# Nanobody mutants against a Chloroflexota nucleotidyltransferase

The target is a nucleotidyltransferase from a Chloroflexota bacterium, possibly a single domain of it.

Target sequence: MTRLHTDHPLVQVETDLDGVPTLLRLNGVTHGEVGICNRWLVDDDWWREPVARHYYKLVTRDGLLCTVYLDEIRGTWHLERIFD

Starting nanobody, numbered sequentially like the target: QVQLVESGGGLVQAGGSLRLSCAASGSTSGINATGWYRQAPGKQRELVAVINYFGTERYADSVEGRSTISSDNAKNTVYLQLSSLKPEDTAVYYCNAGKILDFDDDEYEDYWGQGTQVTVSS

Folding the sequences together gives this model.
């Protein structure tokens, strides 16, 4: 059994058909109607540990501003940071 | 609780093609990604290709343009088609599947097959 490291914890994200986030669930709280502030890709193809991440800076209806990313290798969404 | 069985390896001449298969059984619902890794003697295991639950495909630079990963959800099987094979592609190819066990505790579990040998001769 392998546990993920917790510096970027798992987060649940729902997306539209194009894969763009529409809803975020964090710590049991649903944050619907997200707005996309920014998006970018990180694609660092080291032979042994390639990094393929699609980052989104989001704002939620209730005022949460955060960065999440999709780890395209594992198919998992992660919370990178929350902005105060 | 997920068992992965690879098949389709073998000996092939340079320039040839192979299709590798990875059949999954057991508790296969909720798999987030399935992929192929390879390991040549004396080298570290490296990513070859992956397909995630959204359908995104990623390929190592060394096989991009020469490989295709695909899934058949009805058969719980993921395929890797390799073409234009080179002696450098000689390795044991392993299937990997990962799934989230627990969001709150960041539990993610990887499952590995036994591997299938691919040997590319000059």
């Amino acid at each position: 059994m392998t546990r993920l490291h917790t510096d970027h914890p798992l987060v649940q994200v729902e997306t539209d058909l194009d894969g763009v986030p529409t809803l975020l669930r964090l710590n049991g709280v649903t944050h619907g109607e997200v707005g996309i502030c920014n998006r970018w890709l990180v694609d660092d193809d080291w032979w042994r540990e390639p990094v393929a991440r699609h980052y989104y800076k989001l704002v939620t209806r209730d005022g949460l501003l955060c960065t999440v990313y999709l780890d395209e290798i594992r198919g998992t969404w992660h919370l990178e940071r929350i902005f105060d | 609780q997920v068992q992965l069985v690879e098949s389709g390896g073998g000996l092939v001449q340079a320039g040839g093609s192979l299709r590798l298969s990875c059949a999954a059984s057991g508790s296969t619902s909720g798999i987030n990604a399935t992929g192929w890794y390879r390991q040549a003697p004396g080298k570290q295991r490296e990513l070859v290709a992956v397909i995630n639950y959204f359908g995104t495909e990623r390929y190592a630079d060394s096989v991009e343009g020469r490989s295709t990963i695909s899934s058949d959800n009805a058969k719980n099987t993921v395929y890797l088609q390799l073409s234009s094979l080179k002696p450098e592609d000689t390795a044991v190819y392993y299937c990997n599947a990962g799934k989230i066990l627990d969001f709150d505790d960041d539990e993610y579990e990887d499952y590995w097959g036994q591997g299938t040998q691919v040997t590319v001769s000059s």

All structures and effects described here are computed predictions that have not been checked by experiment.

## Asp110→Glu

The binder's Asp110, in CDR3, has no steady contact with the target. The predicted effect of Asp110→Glu on binding, judged against the starting sequence, is neutral.

Glu110 forms a backbone hydrogen bond with target Thr2 and lies against Leu4, while binder Tyr108 and Tyr111 also gain contacts with this N-terminal strand. These additions bring no clear benefit, and the starting sequence remains the parent sequence.

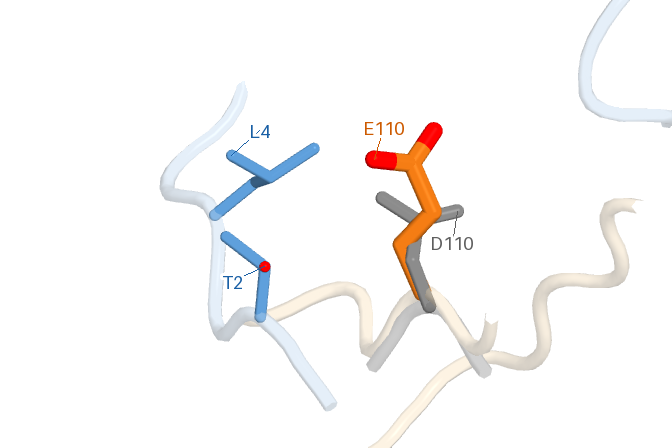
Asp110→Glu beside target Thr2 and Leu4, with the old side chain gray, the new one orange and target residues blue. In every panel, a dashed line is a polar contact in that particular model; a bond that most other predictions lack is treated as absent in the text.

## Ile100→Val

The binder's Ile100, in CDR3, rests against target Leu10 and Thr76. Swapping in valine is expected to make the nanobody a stronger binder.

Val100 keeps Leu10 and lets go of Thr76. Binder Asn32 now leans on target Gly75, and binder Asp106 on target Leu10, so the smaller side chain may let its neighbors settle closer. This mutant becomes the parent sequence.

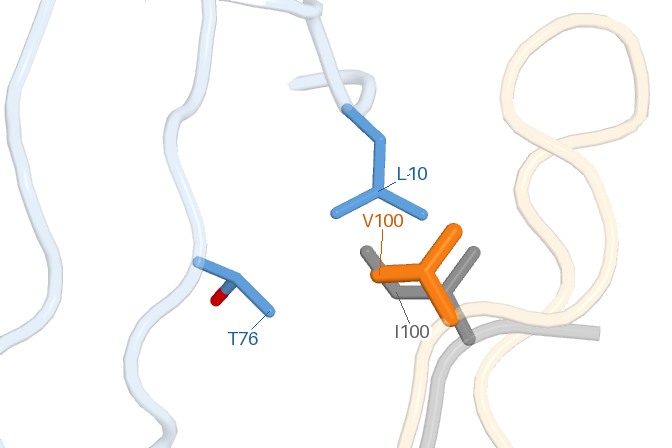
Ile100→Val with target Leu10 and Thr76.

## Asn32→Ala, Asp104→Glu, Tyr108→Glu

In CDR1, binder Asn32 hydrogen-bonds to the backbone of target Gly75 and touches Thr76. In CDR3, Asp104 grazes target Gly28, while Tyr108 lies against target Leu4, Arg74 and Thr76 and hydrogen-bonds to the Arg74 backbone. Modeled together, the three mutations appear to impair binding severely.

No reliable bound arrangement emerges. Removing an amide and an aromatic ring from the same patch may be too much, but the mutations cannot be judged separately. None is kept.

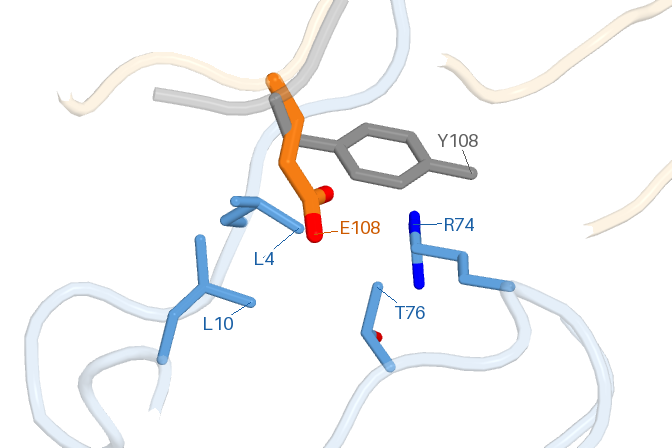
Tyr108→Glu laid onto the parent's pose, with target Leu4, Leu10, Arg74 and Thr76.

## Phe54→Tyr, Thr56→Ile, Asp106→Asn

In CDR2, binder Phe54 contacts target Thr15, Leu70 and Trp77, and Thr56 only brushes target Glu72. In CDR3, Asp106 sits against target Pro9 and Leu10 and hydrogen-bonds to the Leu10 backbone. With all three mutations, binding rises, per the model.

Tyr54 keeps Leu70 and hydrogen-bonds to Trp77. Ile56 presses against Glu72, as does binder Arg58. Asn106 retains Pro9 and the Leu10 bond and adds a backbone hydrogen bond with target Leu4. The added hydroxyl, the larger nonpolar surface and the removed charge could each help. All three enter the parent sequence.

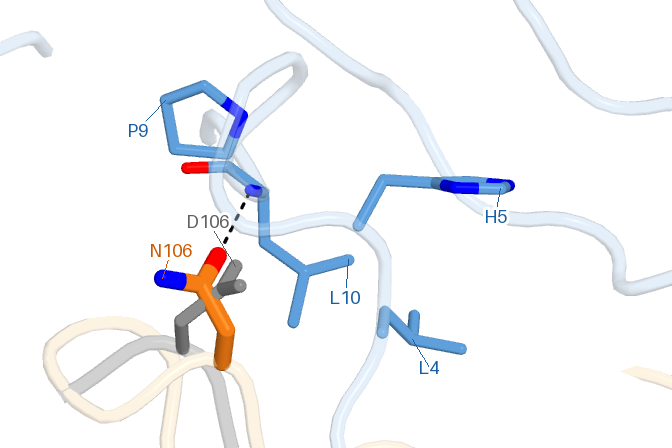
Asp106→Asn with target Leu4, His5, Pro9 and Leu10.

## Asn106→Ile

Binder Asn106 links to the backbones of target Leu4 and Leu10 and touches Pro9. Taken on its own, Asn106→Ile appears to disfavor binding in the model.

Ile106 lies against Pro9 and Leu10 but makes no hydrogen bonds, and binder residues 105, 107 and 108 lose contacts with the target's N-terminal strand. A polar side chain here probably helps hold CDR3 in place. Asn106 stays.

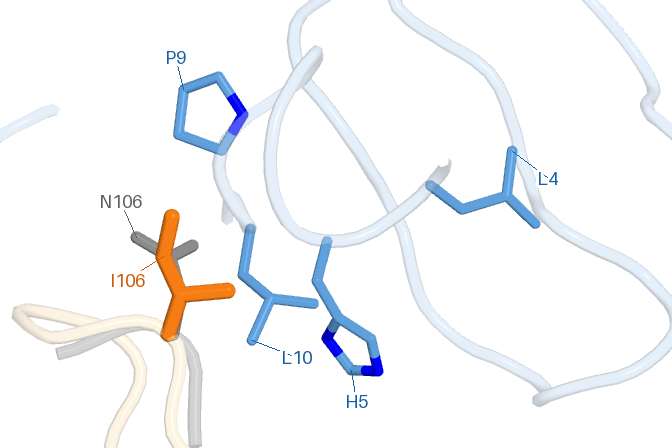
Asn106→Ile with target Leu4, His5, Pro9 and Leu10.

## Phe103→Gln

The binder's Phe103, in CDR3, covers target Leu10, Val11 and Gln12, where a loop runs into a strand. The computed effect of Phe103→Gln on binding, relative to the parent sequence, is neutral.

Gln103 still touches Gln12 and hydrogen-bonds to the Val11 backbone, which may offset the lost ring contacts. The parent sequence keeps Phe103.

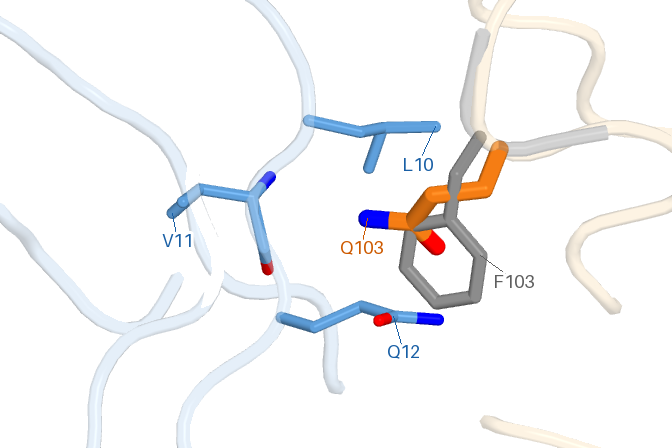
Phe103→Gln with target Leu10, Val11 and Gln12.

## Asp102→Ser, Tyr108→Glu

Binder Asp102, in CDR3, only skims target Leu10. Tyr108 rests on target Leu4, Arg74 and Thr76 and bonds to the backbones of Thr2 and Arg74. Swapping in serine and glutamate is predicted to give a stronger binder.

Ser102 remains peripheral. Glu108 forms a salt bridge with target Arg74, hydrogen-bonds to His5, and lies against Arg3, pairing with its backbone. Binder Asn106 moves its backbone bond from target Leu4 to His5, Glu107 gains target Thr2, and Asn32 and Asp105 lose hydrogen bonds.

An acid plausibly suits this basic patch, though Ser102 may contribute. Glu108 evidently can be accommodated, so its earlier showing probably depended on the accompanying residues. Both mutations join the parent sequence.

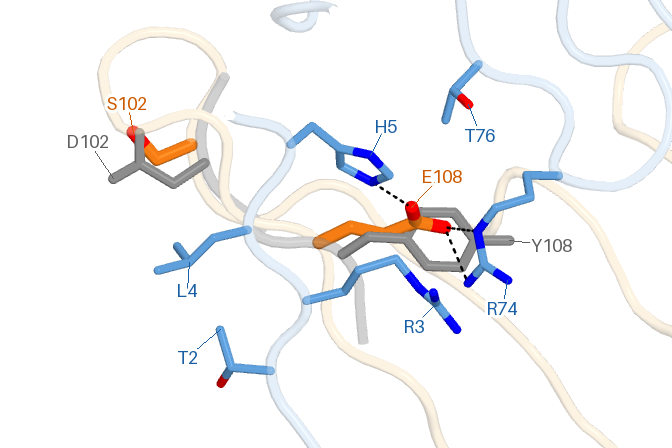
Tyr108→Glu and Asp102→Ser with target Thr2, Arg3, Leu4, His5, Arg74 and Thr76.

## Phe103→Tyr

Binder Phe103 still spans target Leu10, Val11 and Gln12. The mutation modeled here is Phe103→Tyr, and it appears to leave binding essentially unaffected.

Tyr103 touches the same residues, and its hydroxyl finds no target partner, which probably explains the similar result. The parent sequence is unchanged.

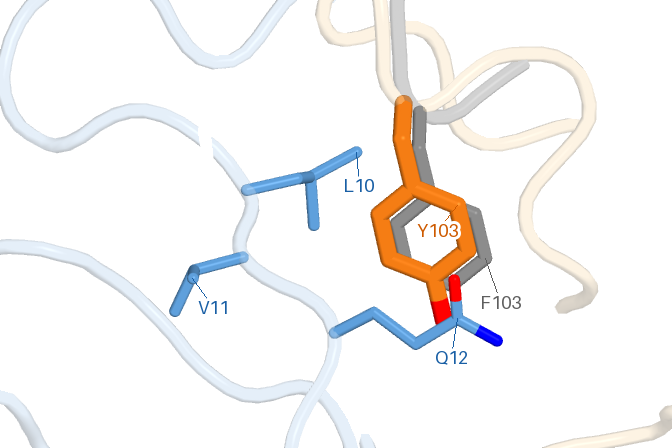
Phe103→Tyr with target Leu10, Val11 and Gln12.

## Asp110→Glu in the Glu108 background

In the current parent sequence, binder Asp110 forms salt bridges with target Arg3 and Arg74 and a backbone hydrogen bond with Met1. With glutamate in its place, predicted binding drops.

Glu110 holds no steady contact. Binder Asn106 loses target His5 and Glu107 loses target Thr2, although Glu108 picks up target Leu10. The extra methylene was harmless while this position was free, but now seems to spoil a close fit to the arginines. Asp110 stays.

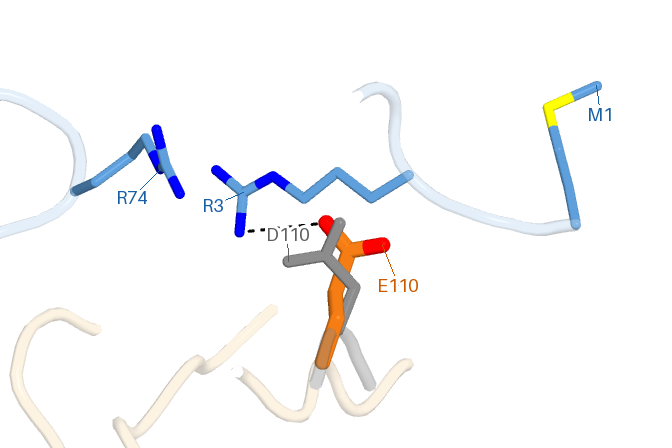
Asp110→Glu with target Met1, Arg3 and Arg74.

## Asn52→Glu

The binder's Asn52, in CDR2, hydrogen-bonds to the backbone of target Glu72 and sits against Gly75. By itself, Asn52→Glu appears to disfavor binding strongly in the prediction.

The model cannot place this mutant with confidence. Glutamate is longer, lacks the amide that can donate a hydrogen bond, and would bring negative charge near target Asp71 and Glu72. Any of these could be responsible. Asn52 is retained.

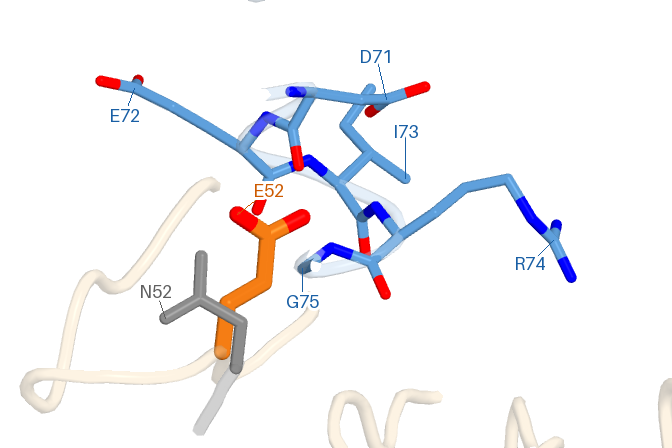
Asn52→Glu laid onto the parent's pose, with target Asp71, Glu72, Ile73, Arg74 and Gly75.

## Ser102→Asp, Phe103→Ile, Glu108→Ser

Binder Ser102 grazes target Leu10, Phe103 covers target Leu10 through Gln12, and Glu108 engages target Arg3, His5 and Arg74. The predicted effect of these mutations, judged against the parent sequence, is a reduction in binding.

Asp102 and Ile103 touch what their predecessors did, but Ser108 has no lasting contact. Binder Asn106 loses target His5 and framework Leu47 loses target Ile73, while Asn32 regains its bond to target Gly75. The missing acid at 108 is the likeliest cause, though it is not isolated here. The mutant is set aside.

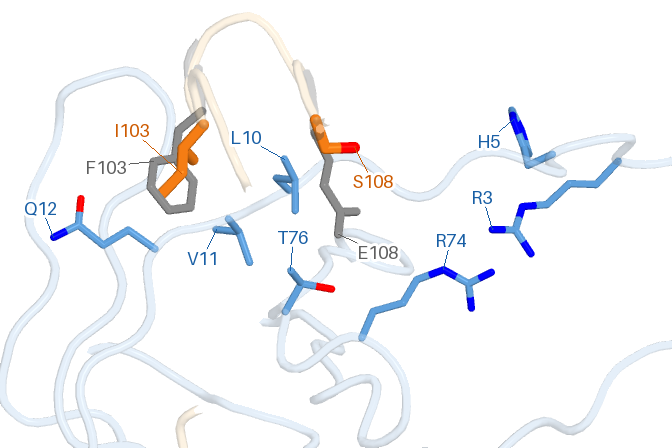
Phe103→Ile and Glu108→Ser with target Arg3, His5, Leu10, Val11, Gln12, Arg74 and Thr76.

## Glu108→Gln

Binder Glu108 pairs its charge with target Arg74 and also holds Arg3 and His5. Swapping in glutamine is expected to leave the nanobody a weaker binder.

Gln108 hydrogen-bonds to Arg74 and touches target Leu10, but gives up the salt bridge, Arg3 and His5. Binder Asn106 and Glu107 also lose contacts with the target's N-terminus. Because glutamine is nearly the same size, the charge itself probably matters. Glu108 stays.

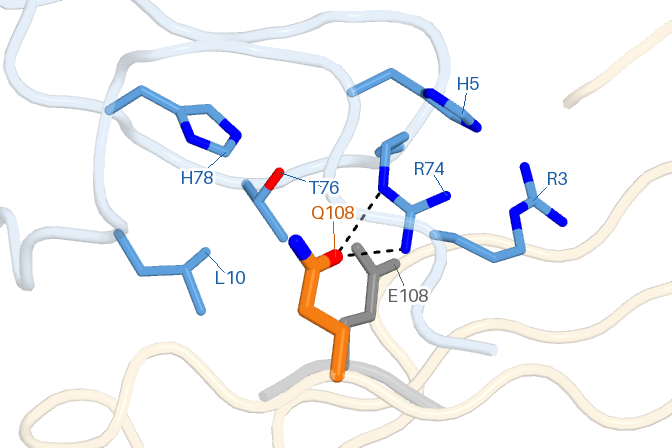
Glu108→Gln with target Arg3, His5, Leu10, Arg74, Thr76 and His78.

## Gly98→Asp, Asn106→Asp

Binder Gly98, near the start of CDR3, lies just within reach of target Arg74. Asn106 contacts target His5, Pro9 and the Leu10 backbone. Modeled as a pair, the two aspartates appear to impair binding greatly.

The complex has no dependable pose. Earlier parent sequences accommodated Asp106, so suspicion falls on Asp98, which may crowd the interface or restrict a backbone that needs glycine. Neither mutation is carried forward.

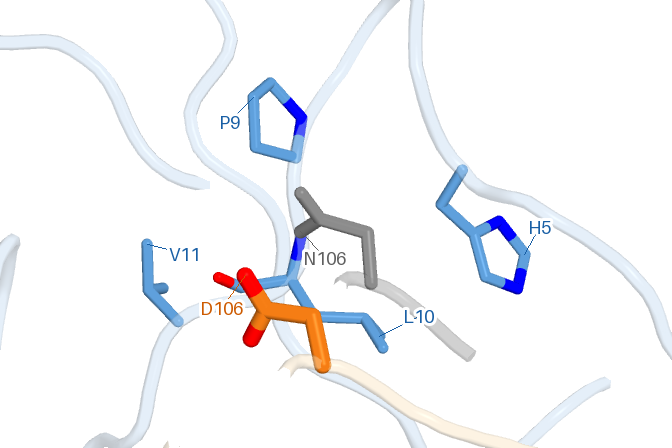
Asn106→Asp laid onto the parent's pose, with target His5, Pro9, Leu10 and Val11.

## Gly98→Ser, Asp110→Pro

Binder Gly98 is marginally in touch with target Arg74, while Asp110 holds target Met1, Arg3 and Arg74. With serine and proline substituted, binding drops steeply, per the model.

No trustworthy binding arrangement is found. Proline removes both the charge and the backbone NH at 110, and Gly98 is again replaced, so either mutation could be the cause. The parent sequence stands.

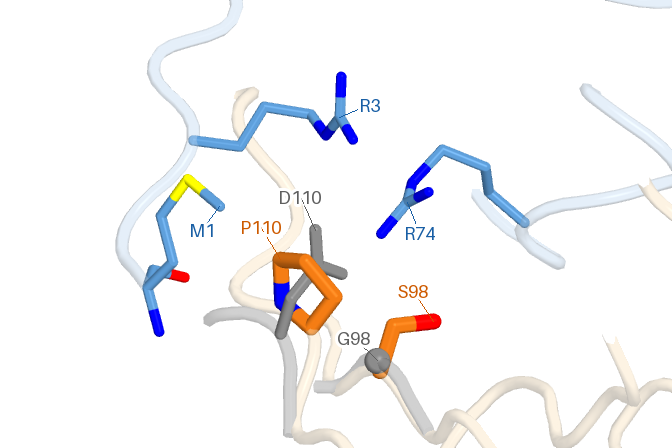
Asp110→Pro and Gly98→Ser laid onto the parent's pose, with target Met1, Arg3 and Arg74.

## Ala33→Phe, Tyr54→Arg

Binder Ala33, in CDR1, sits against target Arg74. Tyr54 rests on target Leu70 and hydrogen-bonds to Trp77. Taken together, the mutations appear to disfavor predicted binding heavily.

Phe33 still touches Arg74, but Arg54 hardly reaches Leu70 or Trp77. Binder Asn32 loses target Thr76, and Leu47 loses target Ile73. Arginine may suit this largely nonpolar patch poorly, and the bulk at 33 may push the surfaces apart. Neither is kept.

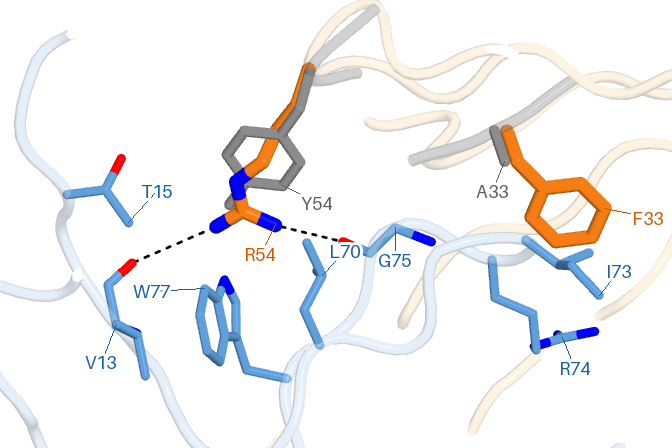
Tyr54→Arg and Ala33→Phe with target Val13, Thr15, Leu70, Ile73, Arg74, Gly75 and Trp77.

## Asn52→Asp, Tyr54→Phe

Binder Asn52 bonds to the target's Glu72 backbone, and Tyr54 meets target Leu70 and Trp77. The computed effect of this pair on binding is a large reduction from the parent sequence.

The model finds no convincing pose. Phe54 was accommodated in the starting sequence, making Asp52 the likelier cause. Aspartate matches asparagine in size, which points to charge or the lost hydrogen-bond donor. The parent sequence keeps Asn52 and Tyr54.

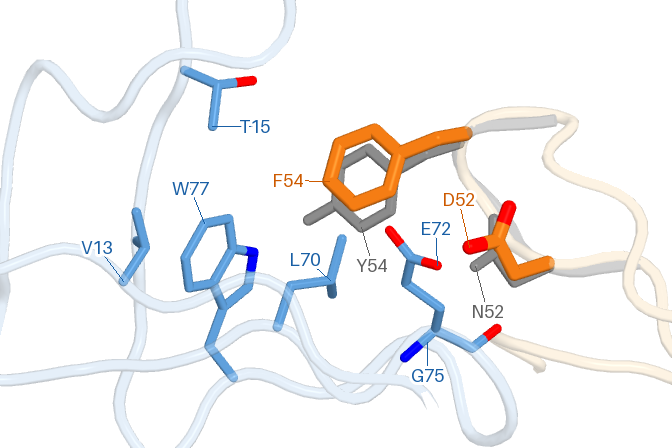
Tyr54→Phe and Asn52→Asp laid onto the parent's pose, with target Val13, Thr15, Leu70, Glu72, Gly75 and Trp77.

## Arg58→Lys, Val100→Leu

Binder Arg58, in CDR2, forms salt bridges with target Asp43 and Glu72 and touches Ala52. Val100 rests on target Leu10. Swapping in lysine and leucine is predicted to make a much weaker binder.

Lys58 keeps Glu72 and Ala52 but loses Asp43, and Leu100 still meets Leu10. The nanobody shifts, with its Leu47 leaving target Ile73 and its Glu109 leaving target Met1. Lysine may be unable to span the acids as arginine's broad guanidinium does, and leucine may be too large. The mutant is not adopted.

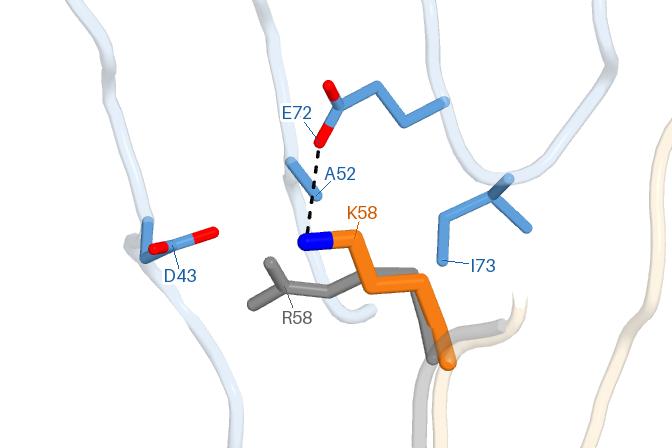
Arg58→Lys with target Asp43, Ala52, Glu72 and Ile73.

## Asn52→Asp, Tyr54→His

Binder Asn52 lies against target Gly75 and bonds to the Glu72 backbone, while Tyr54 contacts target Leu70 and Trp77. This combination, as modeled, appears to impair binding severely.

The bound position is again unresolved. Every mutant with an acid at 52 behaves this way, which suggests a shared cause, though His54 may contribute. The parent sequence is unchanged.

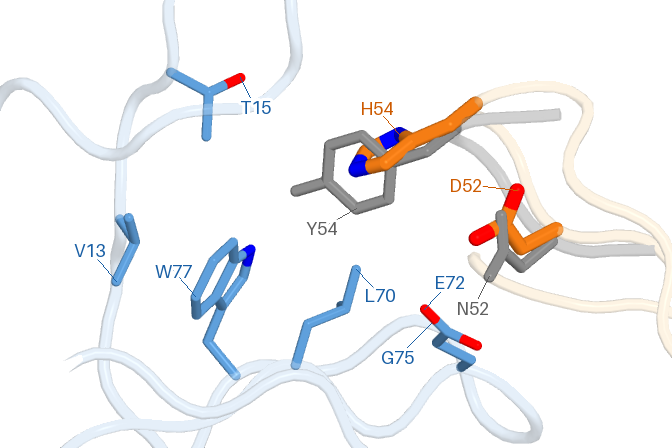
Tyr54→His and Asn52→Asp laid onto the parent's pose, with target Val13, Thr15, Leu70, Glu72, Gly75 and Trp77.

## Final sequence and what the target favors

The best design carries Phe54→Tyr, Thr56→Ile, Ile100→Val, Asp102→Ser, Asp106→Asn and Tyr108→Glu. It is predicted to bind far better than the starting nanobody, with moderate confidence in the modeled interface.

Final sequence: QVQLVESGGGLVQAGGSLRLSCAASGSTSGINATGWYRQAPGKQRELVAVINYYGIERYADSVEGRSTISSDNAKNTVYLQLSSLKPEDTAVYYCNAGKVLSFDDNEEEDYWGQGTQVTVSS

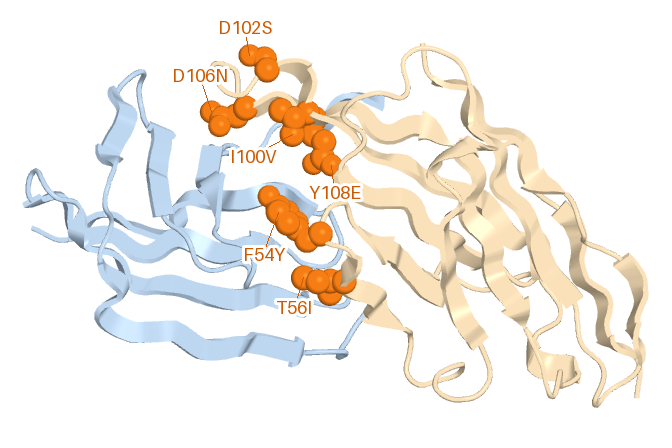
The final complex, with the target pale blue, the binder pale orange and side chains that differ from the start as orange spheres.

Around the target's Glu72–Arg74 loop, the predictions favor a neutral amide at binder position 52 and an arginine at 58 that reaches target Asp43 and Glu72. Binder Tyr54 offers a ring to target Leu70 and a hydrogen bond to Trp77, while binder Leu47, Val50 and Ile56 supply nonpolar contact with the loop. The evidence for positions 54, 56 and 58 comes only from combined mutations.

Along the target's N-terminus, the predictions favor a CDR3 that pairs with the backbone and presents acids to Arg3 and Arg74, with glutamate at binder position 108 and the shorter aspartate at 110. Near target Leu10, they prefer a compact valine at binder position 100 and a hydrogen-bonding asparagine at 106. Position 103 accepts phenylalanine, tyrosine or glutamine.

The predictions argue against an acid at binder position 52, isoleucine at 106, and neutralizing Glu108 or lengthening Asp110 once they engage the arginines. Less certainly, they disfavor replacing binder Gly98, enlarging Ala33, or putting arginine at 54 or lysine at 58.